Mutations in a nanobody designed against a putative CheW protein

The starting design was a 124-residue nanobody (VHH) modelled against a putative CheW protein from Anaeromyxobacter. It lay across a surface made mostly of strands, with its N-terminus and CDR1 along one strand and CDR3 reaching over neighbouring strands and loops.

Target sequence: MLEQVMAAFVLFTAASQTFALPASCALQVLRMAAPTPVPGAPPHLRGVLDVHGTLVPVVDVAARLGAPGRPARPEDQLLLAEAGGRRVALQVDRVLEVREVTEESVETHPEWISTSPLSAGAVRLPEGVVVVQSLESWLADPALGAVPTP

Starting nanobody: QVQLVESGGGLVQAGDSLTLSCAASGRTFRYYSMGWFRQHPGKEREFVASISGIGGSTYYADSVKGRFTISRDDVKNMVYLQMNSLKPEDTAVYYCAAYLDLNSEYYYGAYDYWGQGTQVTVSS

All structures and effects described here were predicted computationally, and none was tested in the laboratory. Residues are numbered sequentially along each chain, not by an antibody scheme. Each round mutated the baseline, meaning the best nanobody up to that point.

In round 1, Ala110Asp in CDR3 was predicted to be beneficial. The alanine had only grazed target Gln28 and Arg31. The aspartate rested against target Leu30 and Arg31, forming a salt bridge with the arginine and a hydrogen bond to its backbone, so a short acidic side chain appeared well matched to this site. Binder Asp112 also gained a hydrogen bond to target Gln77. The mutation was kept.

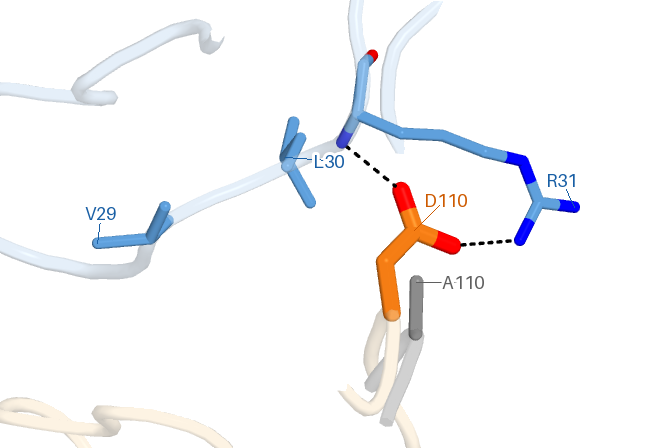
Ala110Asp beside target Val29, Leu30 and Arg31, with the old side chain gray, the new one orange and target residues blue. The close-ups each come from a single predicted structure, whose polar contacts are dashed; the text goes by what most predictions agree on, which may be fewer bonds.

Round 2 tried Leu102Tyr in CDR3, which was predicted to be strongly deleterious. The leucine had nestled against target Val10, Ala26 and Val98 while its backbone hydrogen-bonded to that of target Leu27. The variant could not be placed reliably, perhaps because tyrosine was too bulky for this nonpolar patch.

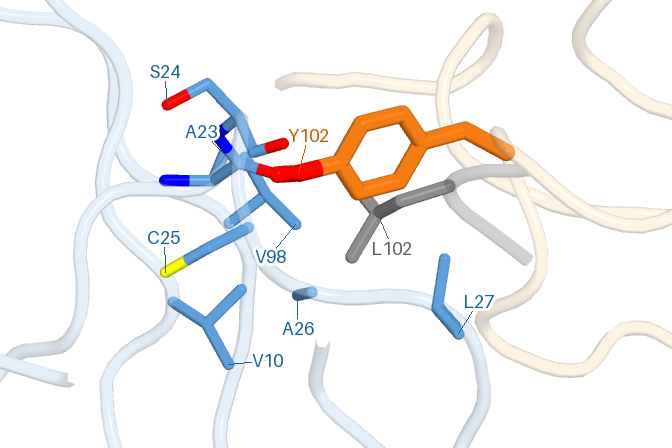
Leu102Tyr among target residues including Val10, Ala26, Leu27 and Val98.

Round 3 combined Arg30Ser in CDR1 with Leu102Val, and the pair was predicted to be helpful. Binder position 30 gave up its salt bridge with target Glu100, and binder Tyr108 lost a backbone hydrogen bond to target Gln28. The smaller valine sat against target Ala23, in a helix, and Ala26, preserving the backbone bond to Leu27. This round could not divide the credit, and both mutations entered the baseline.

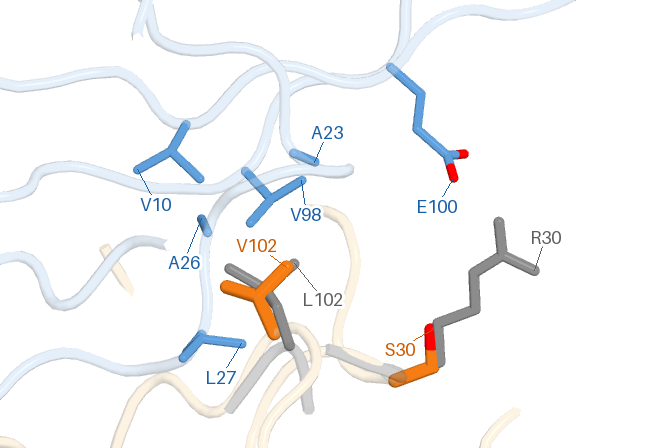
Leu102Val and Arg30Ser with target residues including Ala23, Ala26, Leu27 and Glu100.

In round 4, Asp101Tyr in CDR3 was predicted to be very harmful. Neither side chain did more than brush the target around Leu27. However, binder Leu100 lost its backbone bond with target Val29, and binder Asp110 lost its hold on target Leu30 and the Arg31 backbone. The aspartate may have supported the loop's shape.

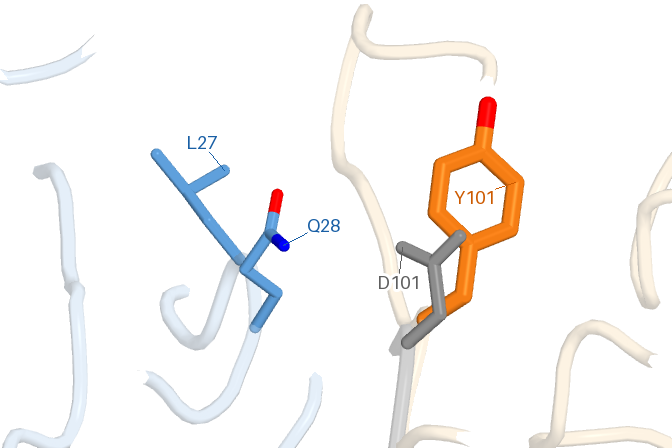
Asp101Tyr near target Leu27 and Gln28.

The CDR3 mutations of round 5, Ser104Glu and Asp112Ser, were together predicted to be deleterious. Binder Ser104 had touched and hydrogen-bonded to target Leu27 and Gln28, and binder Asp112 had bonded to target Gln77; neither replacement made a lasting contact. Binder Asn103 also stopped packing against target Leu27, although binder Asp110 regained a salt bridge with target Arg31 that this baseline lacked. Either mutation could have been responsible.

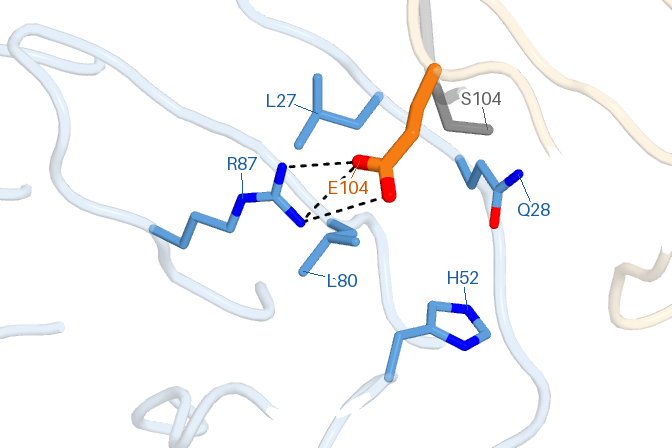
Ser104Glu with target Leu27, Gln28, His52, Leu80 and Arg87.

Round 6 paired Tyr31His in CDR1 with Asp110Asn, a combination predicted to be severely harmful. Binder Tyr31 had lain against target Val98 and hydrogen-bonded to Glu100, while binder Asp110 had engaged target Leu30 and Arg31. No dependable complex emerged, so the effects of the shorter aromatic residue and the lost charge could not be separated.

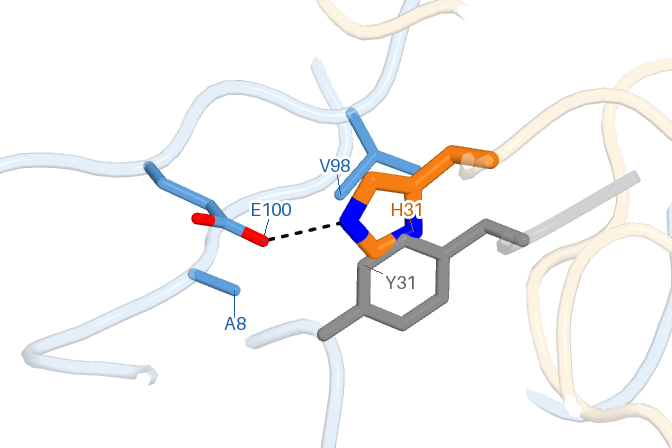
Tyr31His beside target Ala8, Val98 and Glu100.

Val102Ser, in round 7, was predicted to be highly deleterious. The nanobody shifted to a different pose, exchanging the valine's contacts with target Ala23, Ala26 and Leu27 for a hydrogen bond from the serine's backbone to target His52. A small polar side chain probably could not anchor the loop on the nonpolar patch.

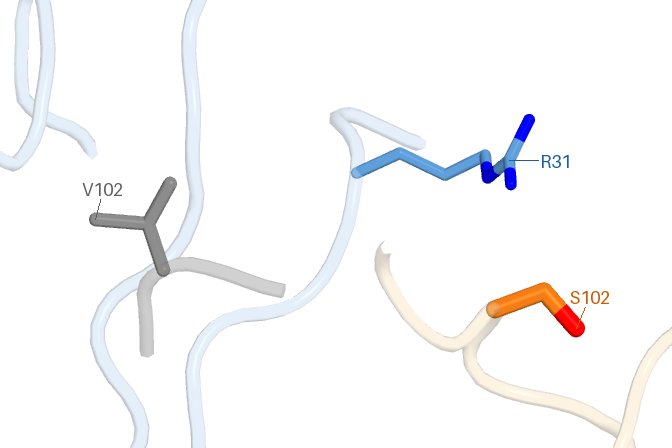
Val102Ser with target Arg31, the old binder laid onto the new pose.

Round 8 introduced Leu100Phe and Ser104Asp into CDR3, and the result was predicted to be very harmful. Binder Leu100 had touched target Val29 and Val98 and paired with the Val29 backbone, while binder Ser104 had met target Leu27 and Gln28. The variant's placement was uncertain. Crowding by the ring or an ill-placed charge might explain this, but neither was tested alone.

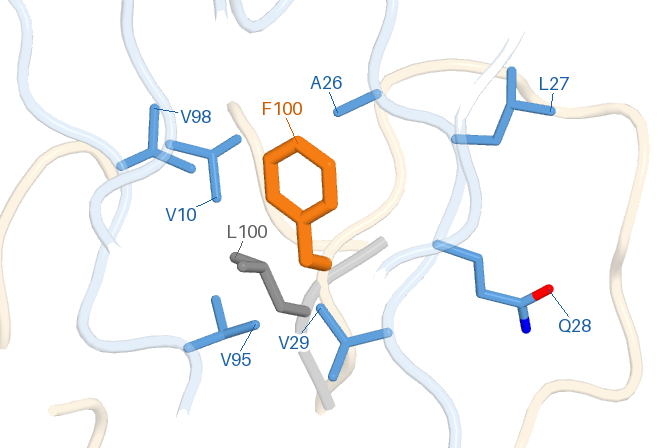
Leu100Phe among target residues including Val10, Val29, Val95 and Val98.

In round 9, the reversion Asp110Ala was predicted to be strongly deleterious. Alanine still touched target Arg31 but lost the bond to its backbone and the contact with Leu30, and binder Tyr106 came away from target Gln28. A new salt bridge from binder Asp112 to target Arg31 did not compensate, suggesting that the fit of Asp110 mattered beyond its charge.

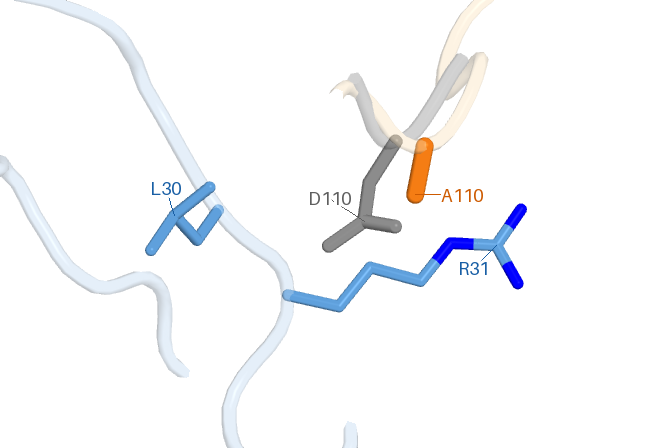
Asp110Ala beside target Leu30 and Arg31.

Round 10 tested Arg27Asn in CDR1, which was predicted to be harmful. The arginine had formed a salt bridge with target Glu97 and lain against target Arg99 despite their like charges. Asparagine offered only a hydrogen bond to Glu97, apparently a poor substitute for a long, charged side chain.

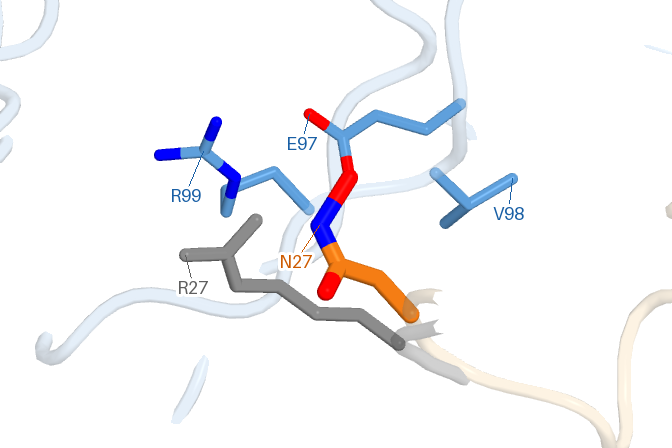
Arg27Asn beside target Glu97, Val98 and Arg99.

In round 11, Asn103Gln in CDR3 was predicted to be neutral. The longer amide retained hydrogen bonds to the target backbone at Ala23, Ala26 and Leu27 and added one at Ser24. Salt bridges also appeared from binder Asp110 and Asp112 to target Arg31 and Arg94, respectively. The contacts did not explain the lack of gain, and Asn103 stayed.

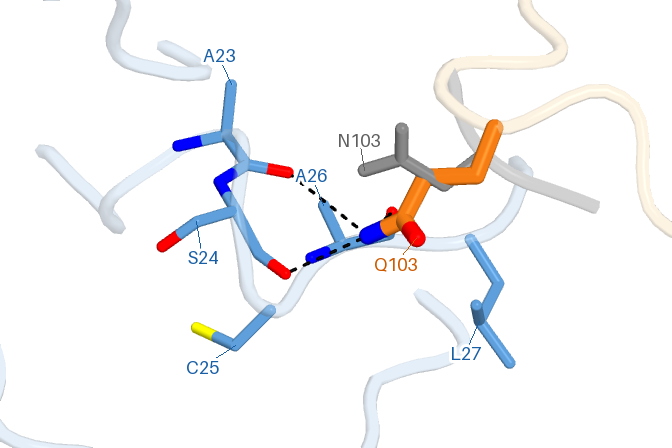
Asn103Gln along target Ala23 through Leu27.

Round 12 brought together Arg27Tyr in CDR1 and Tyr108Thr in CDR3, which were predicted to be severely deleterious. Binder Tyr27 still met target Arg99 but could not form the salt bridge with Glu97. Binder position 108 traded packing against target His52 for a backbone hydrogen bond to Gln28. Some contacts formed elsewhere, but binder Leu100 and Tyr111 lost their backbone bonds to target Val29 and Arg31, suggesting that the pair unsettled CDR3.

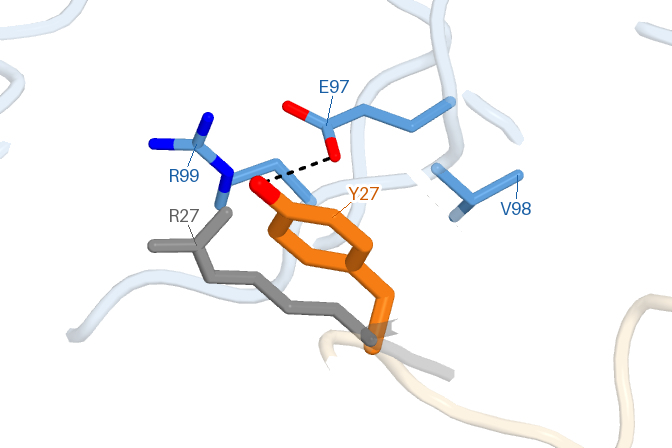
Arg27Tyr near target Glu97, Val98 and Arg99.

The reversion Val102Leu, in round 13, was predicted to be harmful. Leucine leaned on target Ala26 and Leu27 instead of Ala23 and Ala26. Binder Tyr108 recovered its bond to target Gln28, but binder Leu100 lost its backbone pairing with target Val29. This isolated a benefit of valine, which perhaps let the neighbouring backbone settle closer.

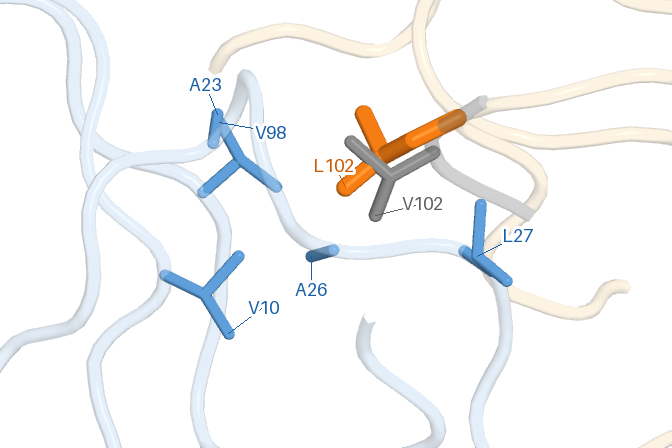
Val102Leu with target Val10, Ala23, Ala26, Leu27 and Val98.

In round 14, Ser104Pro was predicted to be beneficial. Proline made no persistent contact, giving up the serine's bonds to target Leu27 and Gln28, and binder Asn103 and Tyr106 lost some packing there too. In exchange, binder Val102 reached target Val10 and Val98, and binder Glu105 settled against target Leu27. Proline restricts the backbone and may have held CDR3 in a better-fitting shape. It joined the baseline.

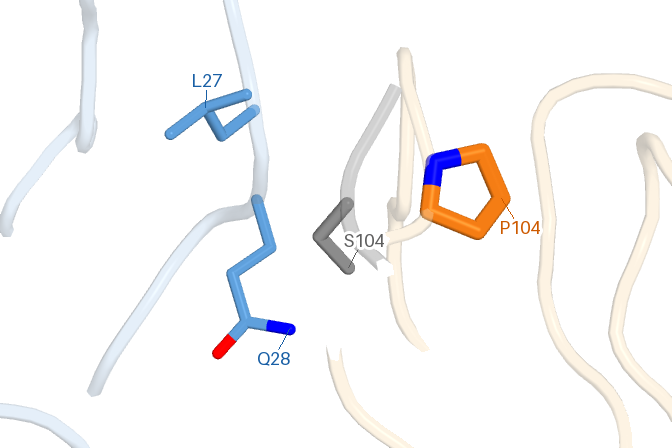
Ser104Pro near target Leu27 and Gln28.

Round 15 repeated Val102Leu on this baseline, where it was predicted to be strongly harmful. Leucine touched target Val10, Ala26, Leu27 and Gln28 but lost the backbone bond with Leu27. Binder Leu100 parted from target Val29, and binder Asn103 lost its bond to target Ala23. Despite new packing by binder Asn103 and Tyr106, the extra bulk seemed to displace the loop.

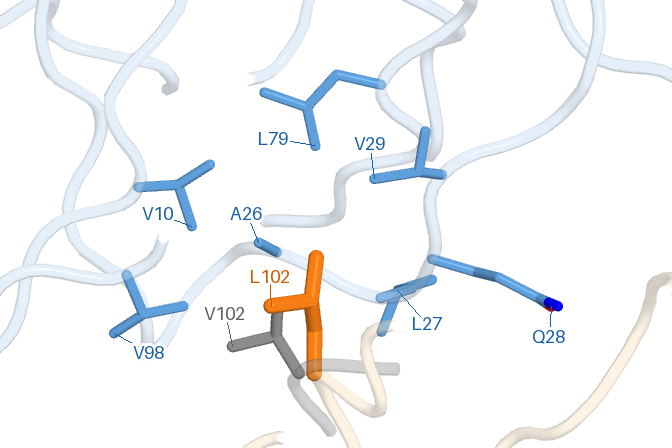
Val102Leu among target residues including Val10, Ala26, Leu27, Gln28 and Val29.

Arg27Tyr alone, in round 16, was predicted to be highly deleterious. With the arginine's contacts to target Glu97 and Arg99 removed, no reliable arrangement was found. As with asparagine, the outcome pointed to a need for positive charge and reach here.

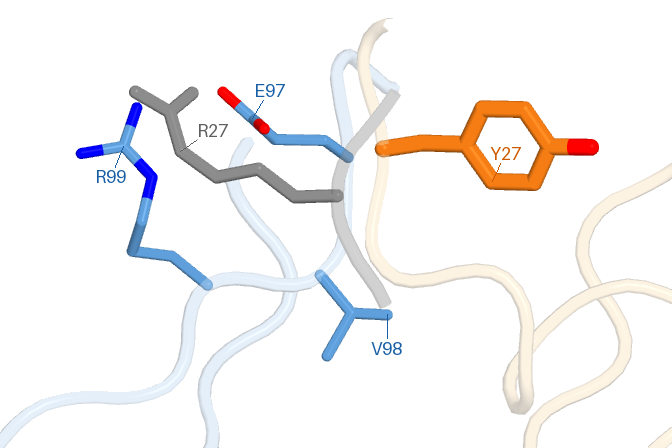
Arg27Tyr beside target Glu97, Val98 and Arg99.

Round 17 combined Tyr31Phe in CDR1 with Tyr106Thr in CDR3, and the pair was predicted to be very harmful. Binder Tyr31 had rested on target Val98, while binder Tyr106 had packed against target His52 and hydrogen-bonded to Arg87. The variant had no trustworthy placement, and the missing hydroxyl at position 31, the missing ring at 106, or both could have been the cause.

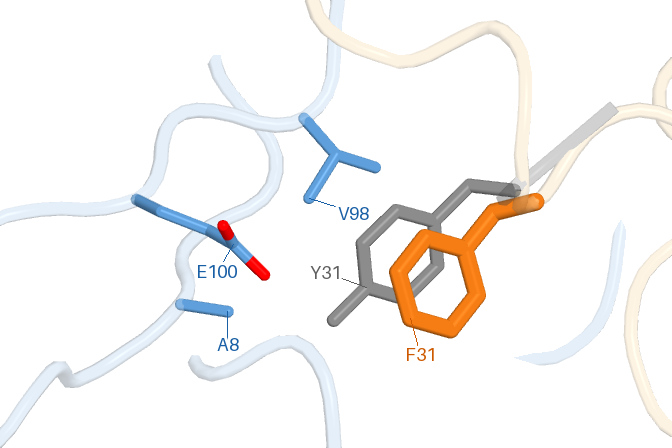
Tyr31Phe with target Ala8, Val98 and Glu100, the variant laid onto the earlier design's pose.

The best design carried Arg30Ser, Leu102Val, Ser104Pro and Ala110Asp. It was predicted to be far better than the starting nanobody, with moderate confidence in its modelled interface.

Final nanobody: QVQLVESGGGLVQAGDSLTLSCAASGRTFSYYSMGWFRQHPGKEREFVASISGIGGSTYYADSVKGRFTISRDDVKNMVYLQMNSLKPEDTAVYYCAAYLDVNPEYYYGDYDYWGQGTQVTVSS

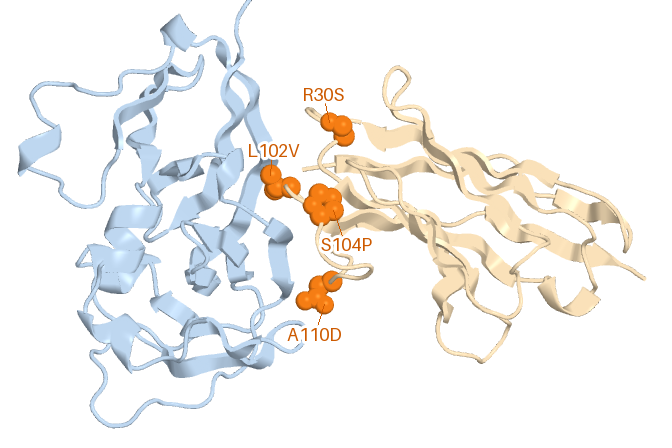
The final complex, with the target pale blue, the binder pale orange and side chains that differ from the start as orange spheres.

Overall, the predictions favored a CDR3 that paired its backbone with target Leu27 and Val29 and placed nonpolar side chains, Leu100 and a compact Val102, on the patch around target Val10, Ala26 and Val98. They also favored an aspartate at binder position 110 facing target Arg31, a proline at binder 104, either amide at binder 103, and an arginine at binder 27 facing target Glu97. The salt bridge from binder Arg30 appeared dispensable. Binder Leu100, Tyr31, Tyr106 and Tyr108 seemed worth keeping, although each was changed only alongside another residue. The predictions argued against larger or polar residues at binder position 102, tyrosine in place of Asp101, and uncharged replacements for Arg27 or Asp110.